The surface covered by this binder was an exposed strand near the start of the target chain, rich in small and branched hydrophobic residues, together with the patches on either side. The target was a putative ovule protein from Solanum, possibly one domain of it.

Its sequence was: MRVILALTVATLRKVSHLQPASGWNSRHLTYMIKLKCHECCWTSAPVHIRVSLTIRQGNNHFNAIVSCDCCGNIGTVRILQTMGTSIVREQVSMPVMLLEVMGVALNYNYLNFEFNWTVRAWFDERWNRIASFALRTGSYVVRMNEP

The 88-residue minibinder began as: DDEDDFDDDDDDEVPFKDYFIEADKDTGKFTIYNDNGEIEVEATGVEDLKEAIKPLFGEDVELPEDEIKMVLKEFKEEDLRKFLYARR

Structure prediction before any mutation:
């Protein structure tokens, strides 16, 4: 059994706040992860997990159950806690979530996060508020001082 | 109604790096992966981890001590000793 803490590290430039469009506390916020099989180097397709979506197996609840297409090994993912907050100007690291991964196939490696982002507010160098944007996966350039 | 003319290849965006701190209860080992699945840091025990992450996060990034404690809370007390007493 392994416990994984996912962190986001960002230095905000030209923005004051950054968060997912639905907010970090939404139970329907979807996280996208990829998993690797321990025994056969199989990598899963993107797996979408949510606090609100669980799979019951006996007395256990998991947010994802995957089967390796190559060897049939079973992996499980459980969201233990979500803890993201709006990324603010002076924030240097922010925890996003705590995961439990367990199963015969999972050896842990590596999870990608992908969700729609939004900026709560944009501020110029003089702290005047400018228009907010919705950010998708990836980065956007905002120019504040173009003549 | 103009088309999307944004400079999507511009590196002037808010830089975003995800990291994953994995704790293995059997070994007391911490492993930090970047978002490409590459290992950035390997450390055994909490004190070793605190020293090992400084080059990765730099002076501008606070050590996430509360976050390390959150990871450790998921382990039983008997497993926790592997993370606290490993090779000091």
């Amino acid at each position: 059994m392994r416990v994984i803490l996912a962190l986001t590290v960002a230095t905000l430039r030209k923005v004051s706040h950054l968060q997912p469009a639905s907010g970090w506390n939404s139970r329907h916020l979807t996280y996208m992860i990829k998993l690797k099989c321990h025994e056969c180097c199989w990598t899963s397709a993107p797996v979408h997990i949510r606090v609100s979506l669980t799979i019951r197996q006996g007395n256990n609840h998991f947010n994802a159950i995957v089967s390796c297409d190559c060897c049939g090994n079973i992996g499980t993912v459980r969201i233990l806690q979500t803890m993201g907050t709006s990324i603010v100007r002076e924030q240097v690291s922010m925890p996003v979530m705590l995961l439990e991964v367990m199963g015969v196939a999972l050896n842990y490696n590596y999870l990608n996060f992908e969700f729609n982002w939004t900026v709560r507010a944009w501020f110029d160098e003089r702290w005047n508020r400018i228009a907010s944007f919705a950010l998708r996966t990836g980065s956007y350039v905002v120019r504040m001082n173009e003549p | 109604d103009d088309e999307d003319d944004f400079d999507d290849d511009d590196d002037d965006e808010v830089p975003f790096k995800d990291y994953f701190i994995e704790a293995d209860k059997d070994t007391g080992k911490f492993t930090i992966y970047n978002d490409n699945g590459e290992i950035e840091v390997e450390a055994t025990g909490v004190e070793d981890l605190k020293e090992a992450i400084k080059p990765l996060f730099g002076e501008d990034v606070e050590l996430p001590e509360d976050e390390i404690k959150m990871v450790l809370k998921e382990f039983k007390e008997e497993d926790l000793r592997k993370f606290l007493y490993a090779r000091r």

All structures and effects here came from a structure prediction model and its assessment of the interface, not from measurements.

At the outset, the binder's first strand paired with the target from Val3 to Val9, with two binder helices alongside. Each mutant was built on the best binder so far, which I'll call the template.

We begin with p.Pro15Leu + p.Asp60Ala. Pro15, in the pairing strand, grazed target Val9, Ala10 and Thr11, while loop residue Asp60 had no lasting partner. The predicted effect was positive, and this became the template. The binder repositioned, Leu15 formed a backbone hydrogen bond with target Thr11, and Ala60 brushed target Gln91. Proline lacks an amide hydrogen, so replacing it may have extended the pairing, though neither change was tried alone.

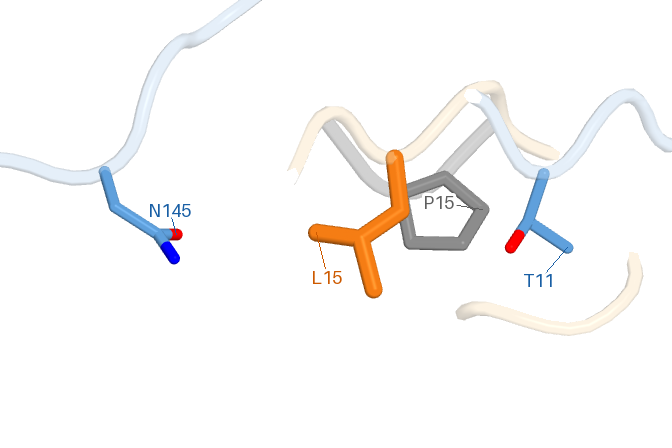
Here is p.Pro15Leu near target Thr11, with the old side chain gray, the new one orange and target residues blue. These views use one predicted model apiece and draw its polar contacts as dashes; the discussion ignores those that don't recur across predictions.

Next, p.Phe20Leu replaced a ring on the same strand that rested against target Ile4 and Ala6. Computed binding went down. The mutant could not be placed reliably, but perhaps leucine was too small to cover that hydrophobic patch.

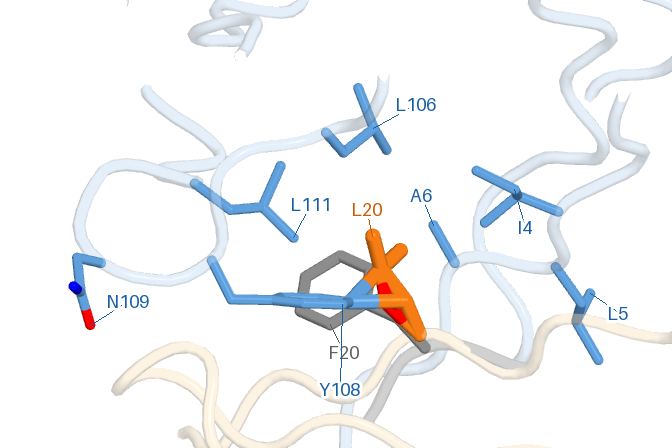
The change p.Phe20Leu is shown with target Ile4, Ala6, Tyr108 and Leu111.

In p.Phe20Ser + p.Asp35Glu, that ring over target Ile4 and Ala6 was exchanged along with a loop aspartate lacking stable contacts. This was predicted to impair binding severely. No dependable arrangement emerged. Losing hydrophobic cover was a plausible cause, although Glu35 may have contributed.

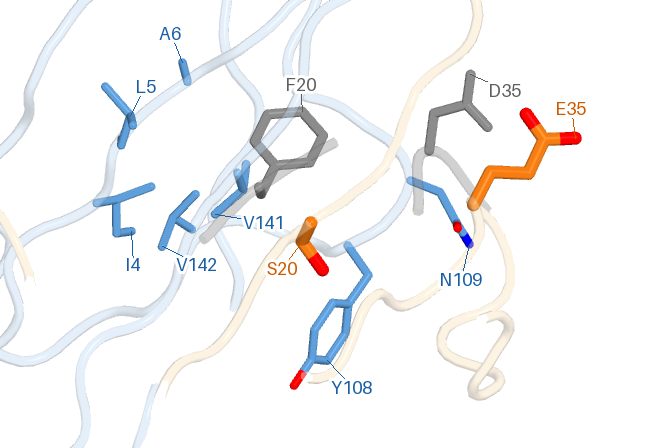
The pair p.Phe20Ser + p.Asp35Glu appears with target Ile4, Ala6, Tyr108 and Val141.

The mutant p.Phe57Leu + p.Glu67Asp altered two helices. Phe57 skimmed target Leu7, and Glu67 lay against target Leu5, Met83 and Pro95. The predicted effect was neutral, so the template stayed. Leu57 lightly met target Leu7 and Val9, while the shorter Asp67 lost its hold, suggesting that the glutamate's contacts were dispensable here.

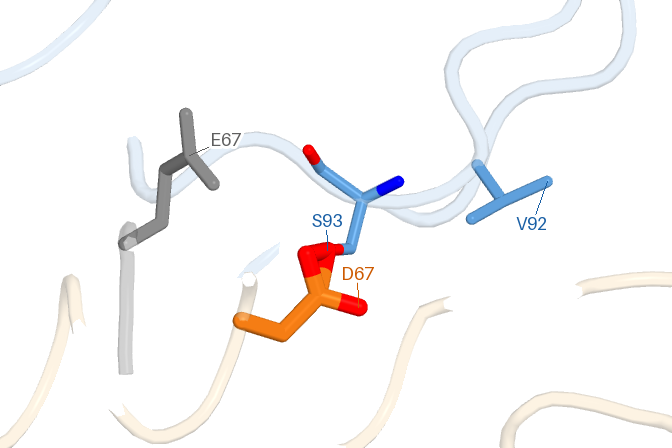
For p.Glu67Asp, the old binder is overlaid on the new pose near target Val92 and Ser93.

Then came p.Glu3Phe + p.Glu13Gly, in the binder's acidic opening loop. Glu3 had no regular partner, and Glu13 just reached target Thr11 and Arg13. The mutant outperformed the template in silico and replaced it. Phe3 remained free, but the binder moved and Gly13 made a backbone hydrogen bond with target Arg13. Binder Phe20 and Tyr33 also picked up target Tyr108. Glycine's flexibility may have let the backbones meet, though its share was not isolated.

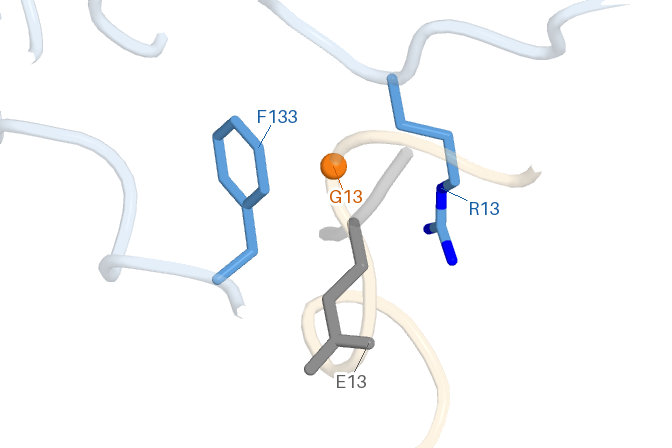
This view shows p.Glu13Gly with target Arg13 and Phe133.

With p.Asp12Asn + p.Phe20Thr, the changes fell on a loop residue grazing target Arg13 and on the ring now covering target Ile4, Ala6, Tyr108 and Leu111. The result was computed to be strongly unfavorable. The binder's placement became uncertain. Small, polar threonine probably could not stand in for the ring, although Asn12 could also have mattered.

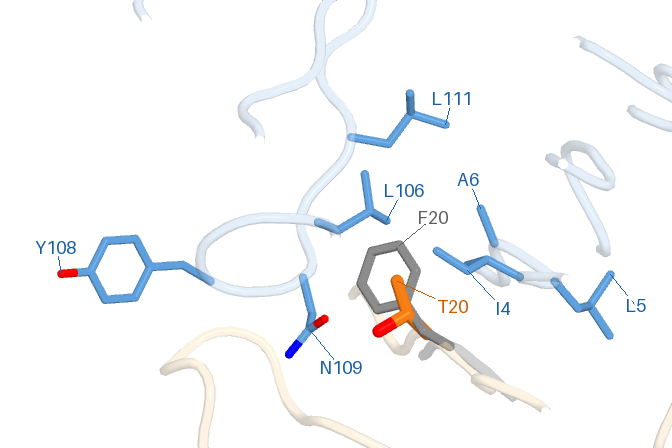
Target Ile4, Ala6, Tyr108 and Leu111 are drawn around p.Phe20Thr.

The change p.Phe16Leu addressed another strand phenylalanine, which touched target Thr8, Ala10, Leu18, Trp117 and Arg136. Computed binding went up, and Leu16 was carried forward. It kept all those partners except Arg136, while binder Phe20 gained target Phe113. A more compact hydrophobic residue may have let the strand settle better.

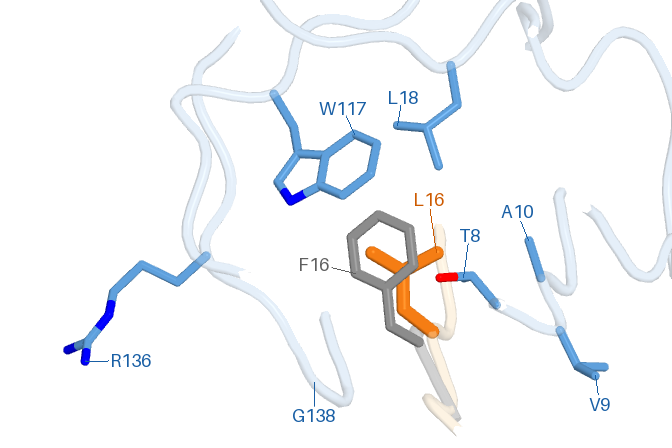
Here p.Phe16Leu sits among target Thr8, Ala10, Leu18, Trp117 and Arg136.

In p.Asp12Ser, the outgoing aspartate had by now formed a salt bridge with target Lys14. Computed binding held about level, and the change was not kept. Ser12 met target Trp122 and Met144 and made a backbone hydrogen bond with target Val142, apparently trading one set of interactions for a comparable one.

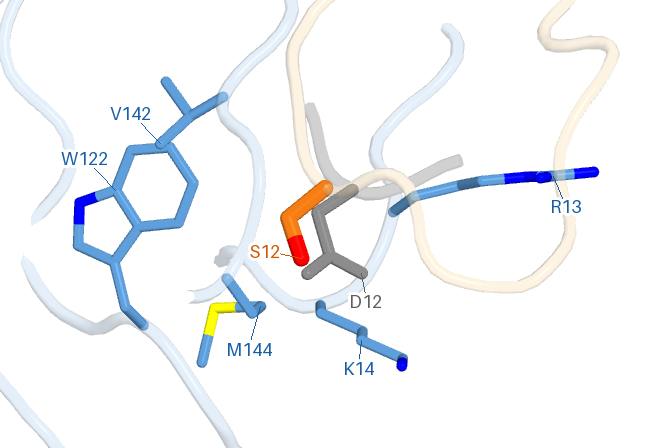
The change p.Asp12Ser is seen with target Lys14, Trp122, Val142 and Met144.

Back on the strand, p.Phe20Gln replaced the ring lying against target Ala6, Tyr108 and Phe113. It underperformed in silico by a wide margin. Gln20 reached target Ile4, Leu106, Tyr108 and Leu111, but binder Leu16 lost target Thr8 and Leu18. A polar amide probably suited this greasy patch poorly, with consequences further along the strand.

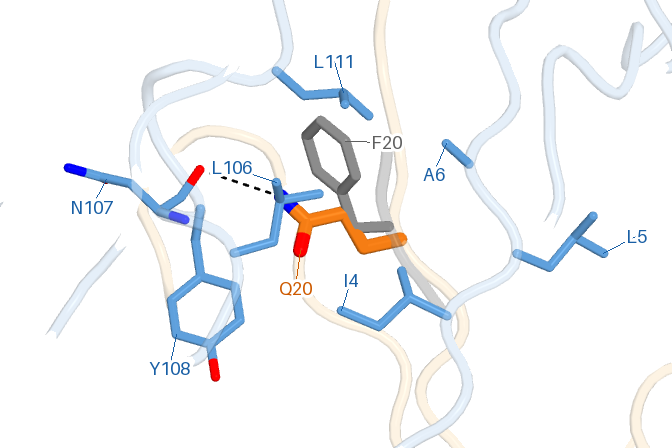
This close-up shows p.Phe20Gln with target Ile4, Leu106, Tyr108 and Leu111.

Consider now p.Leu15Asp + p.Glu22Tyr. Leu15 paired through its backbone with target Thr11, while Glu22 touched target Ile4 and formed a salt bridge with target Arg2. The predicted effect was negative. Asp15 kept the backbone bond. Tyr22 retained both neighbors and hydrogen-bonded to the backbone of target Leu106, but the salt bridge vanished, and binder Phe20 slid from target Tyr108 and Phe113 to Asn109 and Tyr110. Those losses, or aspartate's poor fit to strands, could have been responsible.

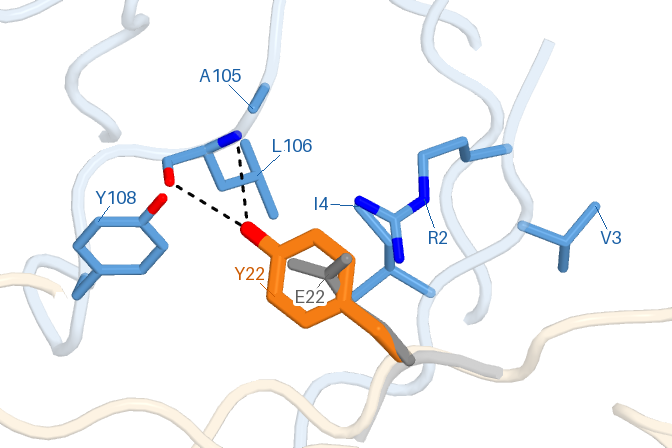
Target Arg2, Ile4 and Leu106 accompany p.Glu22Tyr.

The mutant p.Val61Ser + p.Met70Tyr involved a loop valine against target Ser93 and a helical methionine against target Met83 and Leu98. It was computed to be unfavorable. Ser61 only brushed target Gln91, and Tyr70 made glancing contact with target Met83, so looser packing at either site was a likely explanation.

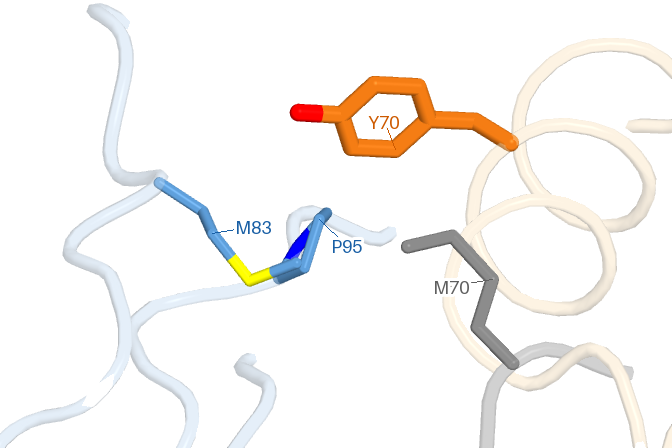
For p.Met70Tyr, the old binder is superimposed on the new pose beside target Met83 and Pro95.

In p.Leu16Asp + p.Lys17Arg, strand neighbors changed together. Leu16 nestled among target Thr8, Ala10, Leu18 and Trp117, and Lys17 paired with the backbone of target Val9. Computed binding went down sharply. There was no trustworthy complex to inspect, but a charge in leucine's largely hydrophobic site seemed a likelier cause than the conservative swap beside it.

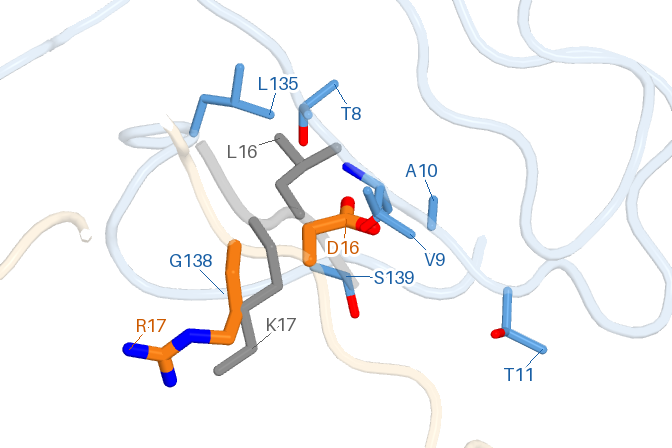
The pair p.Leu16Asp + p.Lys17Arg is drawn with target Thr8, Val9 and Ala10.

Next was p.Ile21Leu + p.Val71Phe. On the strand, Ile21 touched target Leu5 and Leu7, and from the second helix Val71 also met that Leu5. The pair was predicted to impair binding. Leu21 kept its backbone bond and packing with target Leu5 but lost Leu7, while Phe71 turned to target Val3 and Leu98. Binder Leu16 also lost target Leu18. Both changes preserved hydrophobicity, so shape probably mattered.

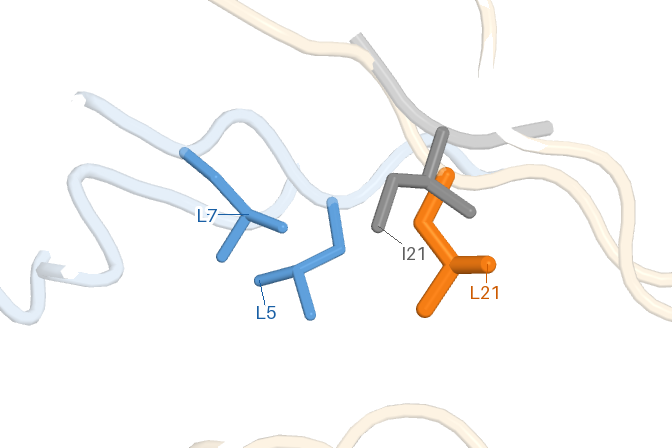
Here p.Ile21Leu is shown beside target Leu5 and Leu7.

The mutant p.Asp10Asn + p.Lys17Tyr altered an unengaged loop aspartate and the lysine whose backbone paired with target Val9. It was predicted to improve binding and became the template. Asn10 lightly touched target Arg13, Tyr17 kept the same backbone bond, and binder Phe20 lost target Phe113. These contacts did not explain the gain, although tyrosine is generally comfortable in strands.

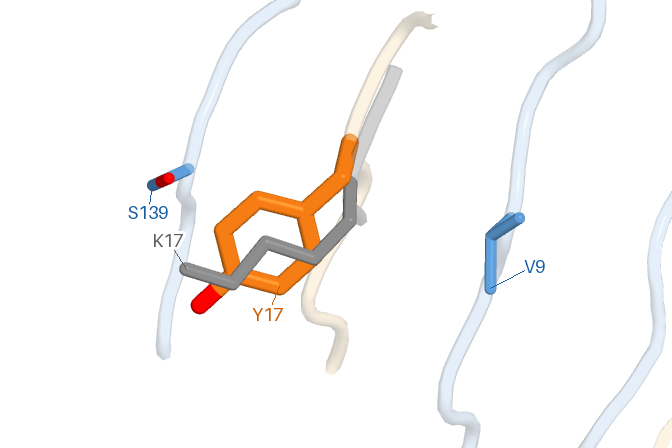
The change p.Lys17Tyr appears with target Val9 and Ser139.

In p.Asp35Glu + p.Leu84Val, the loop aspartate skimmed target Asn109 and Tyr110, and the leucine, in the third helix, leaned on target His61. The predicted effect was strongly negative. The binder shifted, Glu35 grazed target Tyr108 and Leu111, Val84 found no steady partner, and binder Phe20 lost target Leu111. Valine may have been too short, or Glu35 may have disturbed the ring's site; neither was tested alone.

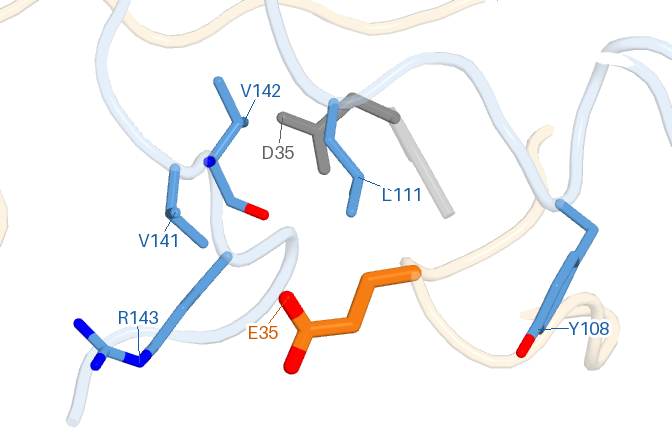
For p.Asp35Glu, the old binder is laid over the new pose near target Tyr108 and Leu111.

With p.Phe6Leu + p.Phe83Gly, one ring came from the opening loop, without stable contacts, and the other from the third helix, against target Leu80. This mutant underperformed in silico. In the altered pose, Leu6 reached target Val141, Gly83 held nothing, and binder Met70 and Phe75 lost contacts. Glycine may have removed useful packing and loosened the helix, though the two effects could not be separated.

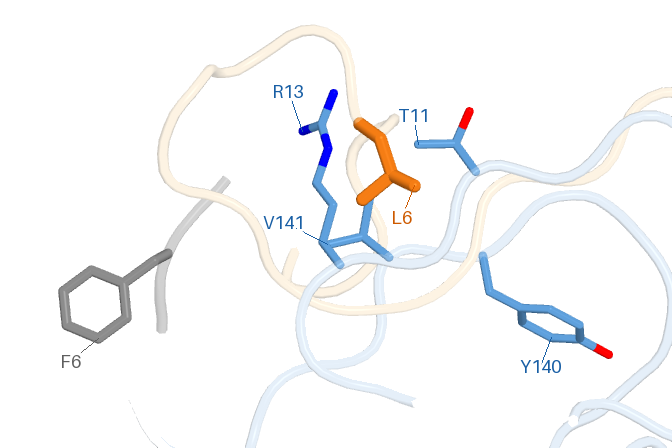
For p.Phe6Leu, the old binder is overlaid on the new pose by target Tyr140 and Val141.

The best design therefore carried p.Glu3Phe + p.Asp10Asn + p.Glu13Gly + p.Pro15Leu + p.Phe16Leu + p.Lys17Tyr + p.Asp60Ala. It far outperformed the starting binder in silico, and its interface was predicted with confidence.

Its sequence was: DDFDDFDDDNDDGVLLYDYFIEADKDTGKFTIYNDNGEIEVEATGVEDLKEAIKPLFGEAVELPEDEIKMVLKEFKEEDLRKFLYARR

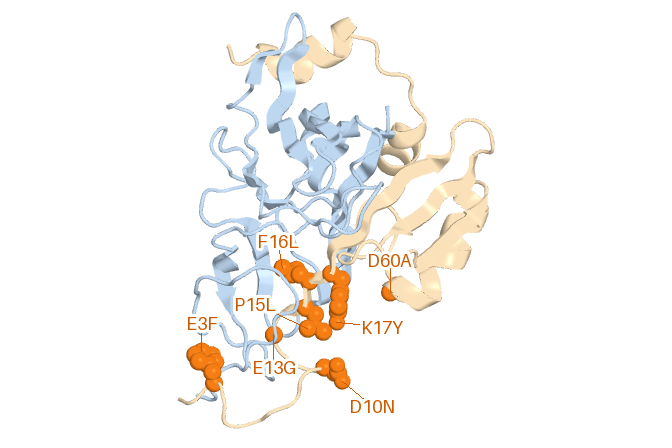
The whole complex shows the target in pale blue and the binder in pale orange, with side chains that differ from the start as orange spheres.

So what did this target want? The predictions favored a binder strand paired with target Leu5, Leu7, Val9 and Thr11, continuing to Arg13, in designs with glycine at binder position 13 and no proline at 15. Binder position 20 preferred phenylalanine over target Ile4, Ala6, Tyr108 and Leu111: leucine fell short, and every mutant with a polar residue there fared far worse than its template. Position 16 favored compact, hydrophobic leucine against target Ala10, Leu18 and Trp117.

More tentatively, since the evidence came from paired changes, the predictions favored keeping binder Tyr17 in the strand, Ile21 and Val71 against target Leu5, and Glu22 opposite target Arg2. They also favored hydrophobic support from binder Val61, Met70, Phe83 and Leu84, facing target Ser93, Met83, Leu80 and His61 respectively. The things to avoid in the binder were losing the ring at 20 and, less certainly, placing a charge at 16, putting glutamate at 35, or trimming the third helix's contacting side chains.